Substitutions in an antibody Fv designed against a DUF4242 domain-containing protein

The starting design is an antibody Fv that sits across helices and adjoining loops of a DUF4242 domain-containing protein from Actinomycetota. All structures and binding outcomes here are predictions, with no affinity measurements behind them.

Target sequence: MPIFMVEREFADELDLDNETVRLIEEYNLEREIKWLTSFLSADKKKTYCLYEADNVEVLRRHAADLGLPADTIIQVDEFVR

Starting design: VH: QVQLQESGPGLVKPSETLSLTCTVSGFSKPVAAVHWVRQAPGKGLEWLGVILDDGIKEYNTPFTSRLTISVDTSKNQFSLKLSSVTAADTAVYYCARLYFLYLDHWGQGTLVTVSS VL: EIVLTQSPDFQSVTPKEKVTITCRASQSIRSYFHWYQQKPDQSPKLLIKHASTLFSGIPSRFSGSGSGTDFTLTINSLEAEDAATYYCQQSKNYPWTFGQGTKLEIK

Backbone model:
Amino acid sequence: MPIFMVEREFADELDLDNETVRLIEEYNLEREIKWLTSFLSADKKKTYCLYEADNVEVLRRHAADLGLPADTIIQVDEFVR
Amino acid sequence: QVQLQESGPGLVKPSETLSLTCTVSGFSKPVAAVHWVRQAPGKGLEWLGVILDDGIKEYNTPFTSRLTISVDTSKNQFSLKLSSVTAADTAVYYCARLYFLYLDHWGQGTLVTVSS
Amino acid sequence: EIVLTQSPDFQSVTPKEKVTITCRASQSIRSYFHWYQQKPDQSPKLLIKHASTLFSGIPSRFSGSGSGTDFTLTINSLEAEDAATYYCQQSKNYPWTFGQGTKLEIK
Repeated sequence: MPIFMVEREFADELDLDNETVRLIEEYNLEREIKWLTSFLSADKKKTYCLYEADNVEVLRRHAADLGLPADTIIQVDEFVR
Repeated sequence: QVQLQESGPGLVKPSETLSLTCTVSGFSKPVAAVHWVRQAPGKGLEWLGVILDDGIKEYNTPFTSRLTISVDTSKNQFSLKLSSVTAADTAVYYCARLYFLYLDHWGQGTLVTVSS
Repeated sequence: EIVLTQSPDFQSVTPKEKVTITCRASQSIRSYFHWYQQKPDQSPKLLIKHASTLFSGIPSRFSGSGSGTDFTLTINSLEAEDAATYYCQQSKNYPWTFGQGTKLEIK
């Protein structure tokens, strides 16, 4: 399944707790989206998230359903470790 | 400060179309999704529908034939039209921002009265 | 459509007492469940998200519990400013639905 990186710029500082993260992961899996990892910018307003999903359209619908930005979505592959 | 503000005419005649605008301010970029909720006087909350910034939308079943929700992302504005109104459509209408499966910011609401 | 049923519809309470409000869903909604507070002539405000997580700025006397079909909102030491109508809401499936509301008044 392809891997995508989704860049999100939030209108305000992001504040997520562990329970919300768990519920979002369950929500994603129910829609055939595997949330691999996310990185948060130092100012807490931007995320860089990696997903396995069928295509870009699935990830745009996912972002829209959760009320999340999806400013950039690009297909990526693992390169070096 | 983040604000959602509903606006539109407070009085609408029966059989006409109710038209409202939700203007979103205090964000550096457009919000991704807005929900519409109404409340008849003395009654509970009724979910009407949601629109996403890409135009994808869902309506509550009783309203599918009468309700149109739209978005202008360049103005960060969301609109609601409800056609063929009756007295049963008299309510306070709210817009609210969707964030991680919950509504974190609500407008102040605007009362629309349907009367001759 | 998922029906949410709150109990009680109305409760008159004394300040500093513990208050419990329940909400039952017609089918399992896991924790895609939220509580809102609405004071007279005001818009609803989010209190508790995802069944048990306190929203930012909400006093710690409020707490939520439950998962699946049975959910509880608790106010451990009621204050006069807590007089309001409380609504539960599910976000598991469209259409989103609210409970009928629970009105709390101060004796």

Numbering is sequential along each chain. Binder residues carry the prefix H: (heavy) or L: (light), and unprefixed residues belong to the target.

In CDR-H3, H:Phe100 lies among Phe10, Leu14, Leu16, Ile24 and Leu68 and forms a backbone hydrogen bond with Leu66, which H:Leu98 and H:Leu101 also touch. The light chain covers the helix bearing Thr20, Leu23 and Tyr27. Salt bridges join H:Lys29 to Asp71, H:Glu58 to Arg61, H:Arg97 to Asp12, L:Arg30 to Glu26 and Glu30, and L:Lys49 to Asp17. Each variant is built from and compared with the baseline, the best design up to that point.

H:F27E + H:F100N is predicted to bind far worse than the start. In the baseline, H:Phe27 of CDR-H1 rests against Ala11 and H:Phe100 occupies its hydrophobic pocket. The variant cannot be placed reliably on the target. Lost nonpolar packing is a plausible cause, but the two changes cannot be separated, and neither is kept.

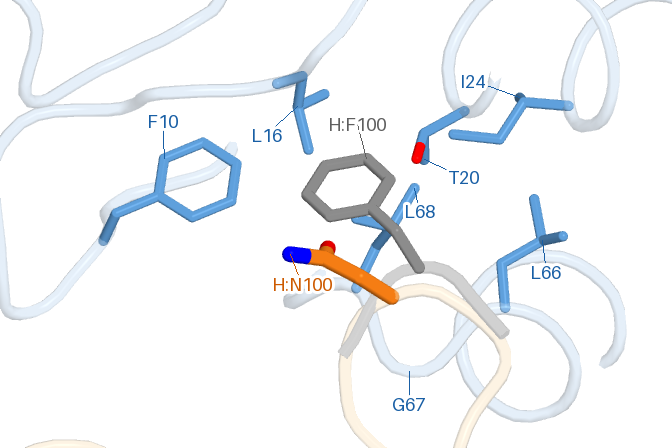
H:F100N is shown near Phe10, Leu16, Ile24 and Leu68, with the old side chain gray, the new one orange and target residues blue. The close-ups each come from a single predicted structure, whose polar contacts are dashed; the text follows the consensus of the predictions, so the two can differ.

With H:L98K, predicted affinity falls, so leucine stays. It lies against Leu66 and Gly67, where a charged group would probably be costly to bury. The lysine's contacts are unknown because the modelled complex is too uncertain.

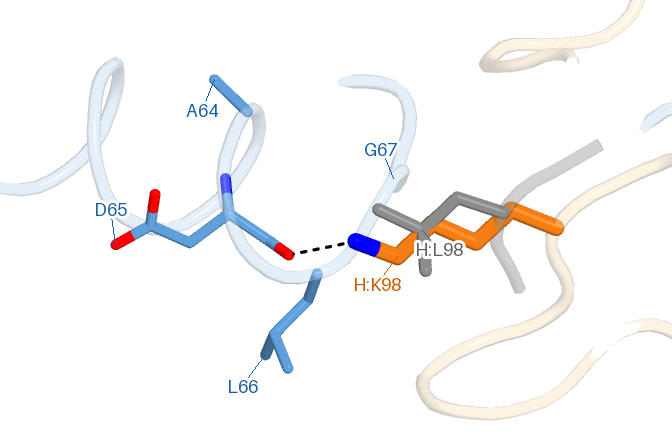
H:L98K is shown beside the target segment from Ala64 to Gly67.

H:L101G is computed to be favorable and becomes the baseline. The leucine touches Tyr27 and Leu66, whereas glycine gives up that packing and makes a main-chain hydrogen bond with Leu66. Removing the side chain may let CDR-H3 settle more comfortably against the end of the helix.

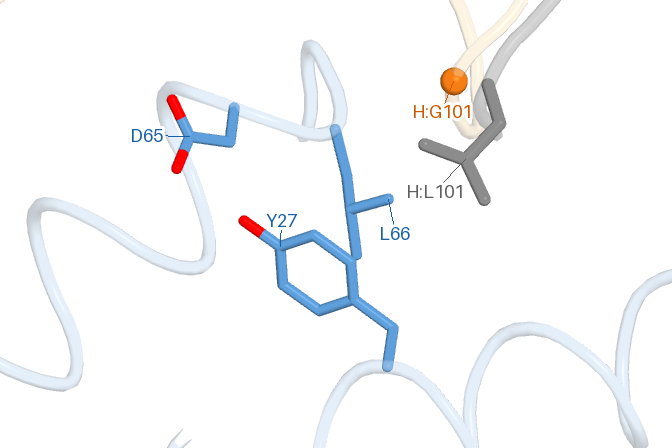
H:L101G appears with target Tyr27, Asp65 and Leu66.

H:L98E is predicted to be damaging and is dropped. Glutamate still touches Gly67 and hydrogen bonds to its backbone, but loses the leucine's contact with Leu66, while nearby H:Ala32 shifts from Gly67 to Pro69. The new bond apparently does not repay the lost packing and the cost of stripping water from a carboxylate.

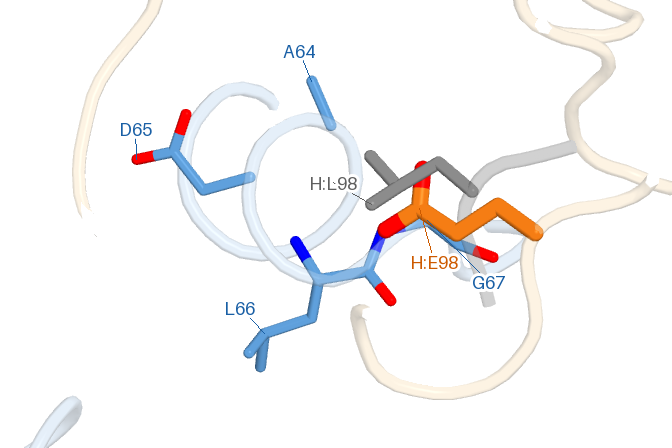
H:L98E is drawn with target Ala64, Asp65, Leu66 and Gly67.

For H:F100Y, predicted affinity falls sharply, and phenylalanine is retained. Tyrosine keeps the backbone bond to Leu66 and the hydrophobic neighbors, losing only a contact with Thr20 that phenylalanine makes in the current baseline. That hardly explains so large an effect. One possibility is that the added hydroxyl is buried without a hydrogen-bonding partner.

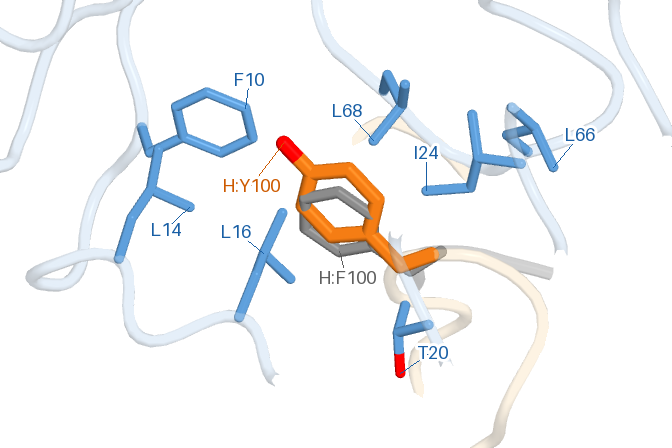
H:F100Y is shown among target Phe10, Leu14, Leu16, Thr20, Ile24 and Leu68.

The pair H:L52Y + H:F100W is computed to be unfavorable and is not carried forward. In CDR-H2, H:Tyr52 preserves the leucine's contact with Ala64 and adds packing and a hydrogen bond with Asp65. H:Trp100 holds the phenylalanine's contacts except Thr20. Either larger side chain could crowd the interface, and this variant does not distinguish them.

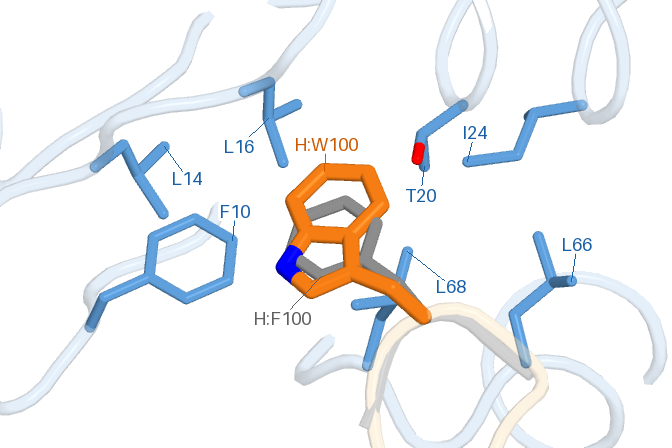
H:F100W is shown among target Phe10, Leu14, Leu16, Thr20, Ile24 and Leu68.

H:F100M is predicted to bind worse, leaving the baseline as it is. Methionine reaches Phe10, Leu16, Thr20 and Leu68 and retains the backbone bond, but no longer meets Leu14 or Ile24. A slender, flexible side chain seems to fill this pocket less completely than a phenyl ring.

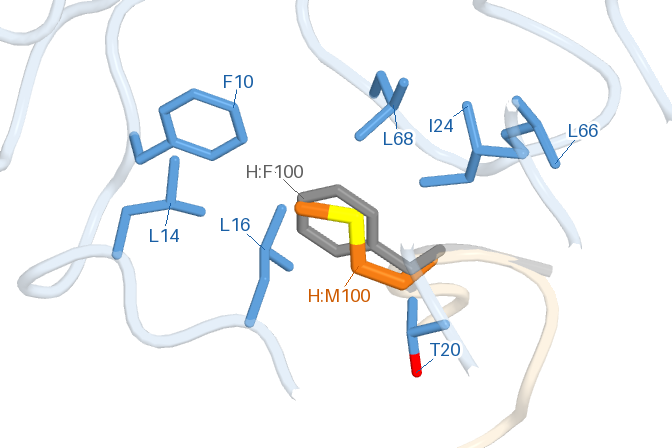
H:F100M appears with target Phe10, Leu14, Leu16, Ile24 and Leu68.

With H:F27Y + H:K29R, predicted affinity rises, and both changes enter the baseline. H:Tyr27 touches Ala11 just as phenylalanine does. H:Arg29 keeps the lysine's contact with Glu9 and salt bridge to Asp71, and adds a salt bridge to Glu9, a hydrogen bond to its backbone, and packing against Phe10 and Ala11. The broad guanidinium group suits such an acidic patch, although the gain cannot be assigned to either change alone.

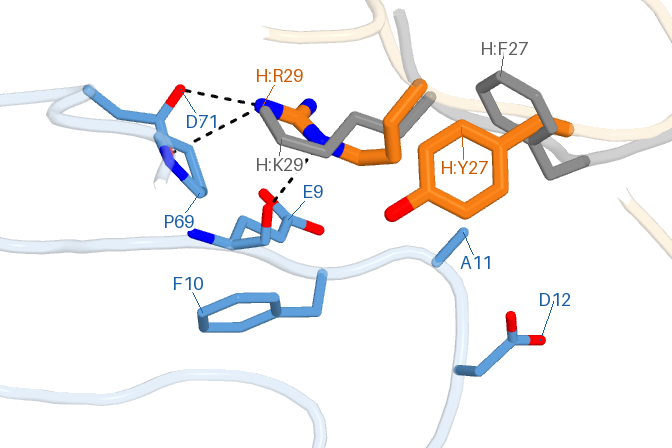
H:F27Y + H:K29R is drawn with target Glu9, Phe10, Ala11 and Asp71.

L:Y94P, in CDR-L3, is predicted to be damaging and is set aside. The baseline tyrosine hydrogen bonds to Asp65, while proline has no donor and makes no consistent contact with the target. H:Arg29 also loses its hold on Phe10, Ala11 and the Glu9 backbone, so the penalty may extend beyond the missing hydroxyl.

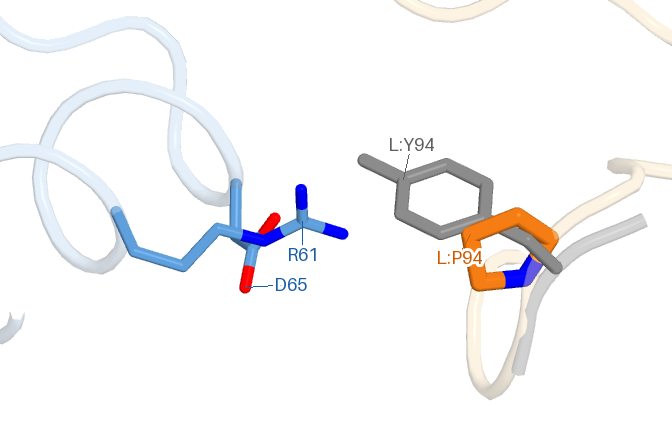
L:Y94P is shown near target Arg61 and Asp65.

Combining H:R29F + L:S31M lowers predicted affinity, and neither change is kept. H:Phe29 touches only Ala11, giving up the arginine's interactions with Glu9, Phe10 and Asp71. In CDR-L1, L:Met31 lies against Leu23 as serine does. The lost charge pairing is the more visible difference, but a cost from methionine cannot be excluded.

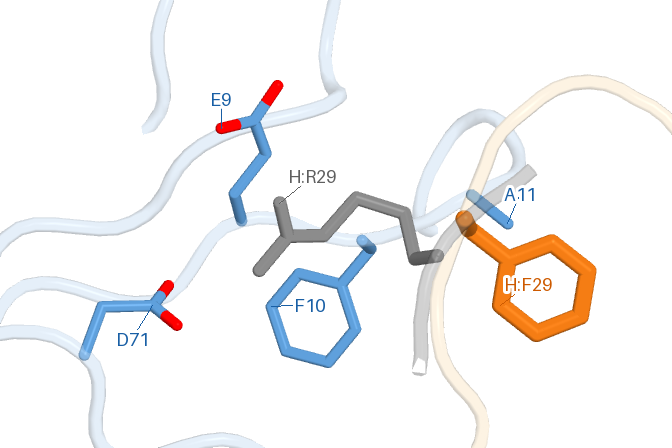
H:R29F appears with target Glu9, Phe10, Ala11 and Asp71.

H:R29H alone is computed to be unfavorable, so arginine remains. Histidine stays in contact with Glu9 and Ala11 but forms neither the salt bridges nor the bond to the Glu9 backbone. Being shorter and mostly neutral, it probably lacks the reach and charge that this acidic site rewards.

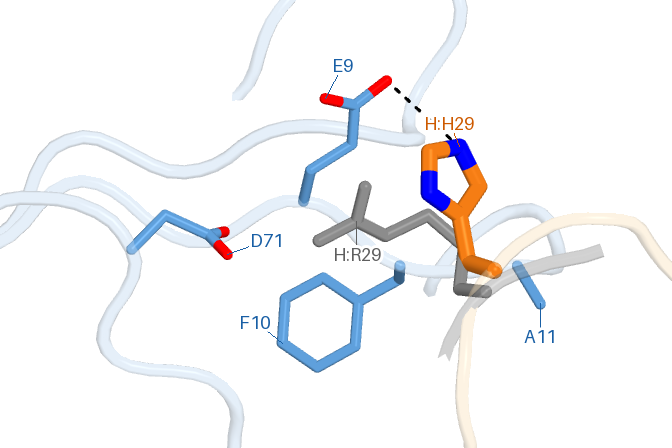
H:R29H appears with target Glu9, Phe10, Ala11 and Asp71.

L:R30S is predicted to be advantageous and joins the baseline. The CDR-L1 arginine's salt bridges to Glu26 and Glu30 give way to a serine hydrogen bond with Glu26, and L:Tyr32 gains contact with that same glutamate. Exposed salt bridges often contribute little, and a short polar residue may let the loop fit this helix better.

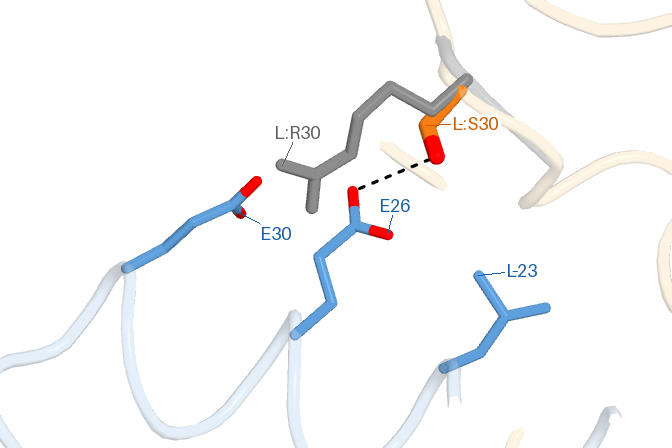
L:R30S is shown beside target Leu23, Glu26 and Glu30.

The H:L98H variant is predicted to bind worse and is not retained. Histidine touches Leu66 and Gly67 just as leucine does, so the local contacts do not explain the result. Elsewhere, H:Arg97 gains a salt bridge to Asp12, while H:Arg29 loses Phe10 and H:Leu52 loses Arg61. A polar ring may simply suit this surface less well than an aliphatic group.

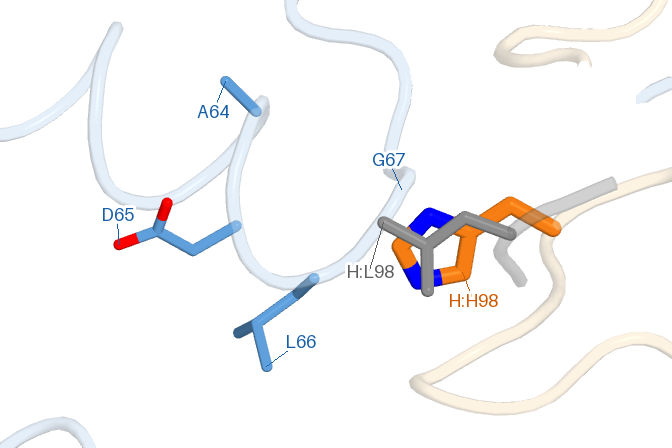
H:L98H is drawn beside the target segment from Ala64 to Gly67.

When H:G101L restores the starting residue, predicted affinity falls, and glycine is kept. Leucine regains Tyr27 and Leu66 while retaining the main-chain hydrogen bond. That bond alone therefore cannot explain the preference for glycine, which more likely reflects reduced crowding or greater backbone freedom.

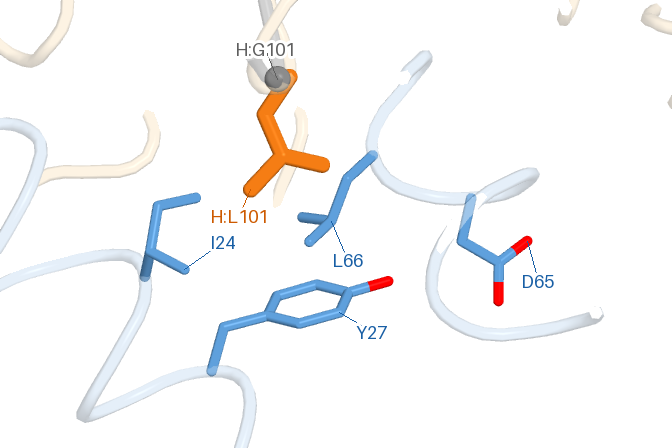
H:G101L is shown with target Ile24, Tyr27, Asp65 and Leu66.

H:L52S raises predicted affinity greatly and becomes the baseline. Leucine here touches Arg61 and Ala64, and serine keeps only Ala64. However, nearby H:Ile56 now reaches Arg60 and Ala64, while L:Tyr32 loses its packing against Tyr27. The smaller residue may allow CDR-H2 to lie closer to the target helix.

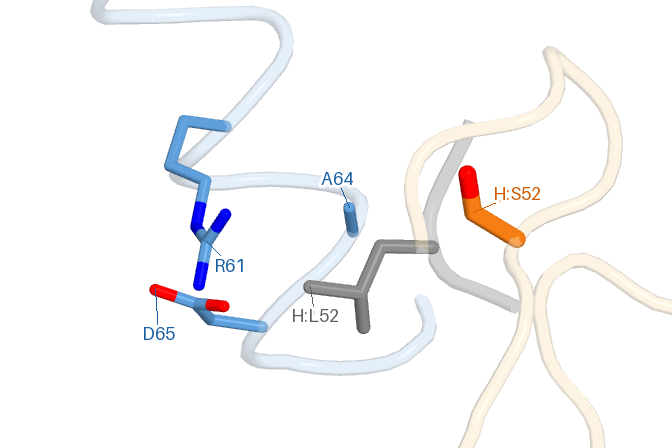
H:L52S appears with target Arg61, Ala64 and Asp65.

Repeated on this baseline, H:L98H is again computed to be unfavorable and is dropped. Histidine keeps the leucine's contacts with Leu66 and Gly67 and adds a hydrogen bond to the Asp65 backbone. As with glutamate and the earlier histidine, H:Ala32 moves from Gly67 to Pro69, suggesting a disturbed fit that the extra bond does not offset.

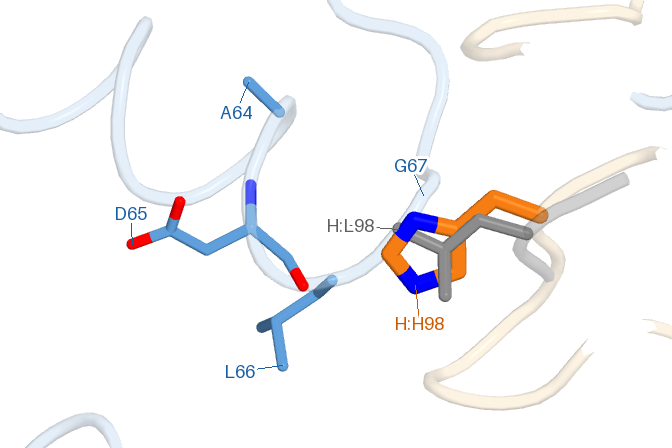
H:L98H is shown with target Ala64, Asp65, Leu66 and Gly67.

The best design of the series carries H:F27Y + H:K29R + H:L52S + H:L101G + L:R30S. It is predicted to bind far better than the start, and its interface is modelled with confidence.

Final design: VH: QVQLQESGPGLVKPSETLSLTCTVSGYSRPVAAVHWVRQAPGKGLEWLGVISDDGIKEYNTPFTSRLTISVDTSKNQFSLKLSSVTAADTAVYYCARLYFGYLDHWGQGTLVTVSS VL: EIVLTQSPDFQSVTPKEKVTITCRASQSISSYFHWYQQKPDQSPKLLIKHASTLFSGIPSRFSGSGSGTDFTLTINSLEAEDAATYYCQQSKNYPWTFGQGTKLEIK

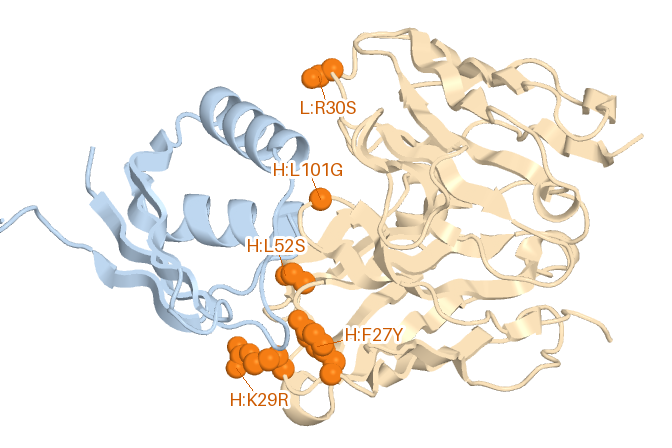
The whole final complex is shown with the target pale blue, the binder pale orange and side chains that differ from the start as orange spheres.

Against this target, the predictions favor a nonpolar center supplied by CDR-H3. Phenylalanine at H:100 suits the pocket lined by Phe10, Leu14, Leu16 and Leu68, and leucine at H:98 covers Leu66 and Gly67. Around that center, they favor a long, positive side chain at H:29 for Glu9 and Asp71, and a hydrogen-bonding tyrosine at L:94 for Asp65. The separate value of tyrosine at H:27 is unresolved.

Elsewhere the predictions favor small residues: serine at H:52 opposite Ala64, glycine at H:101 beside Leu66, and serine at L:30 facing Glu26. They argue against restoring bulk at those positions, placing charged or polar groups at H:98, removing the charge at H:29, or replacing the phenyl ring at H:100 with a hydroxylated or more slender side chain, even when most contacts appear to survive.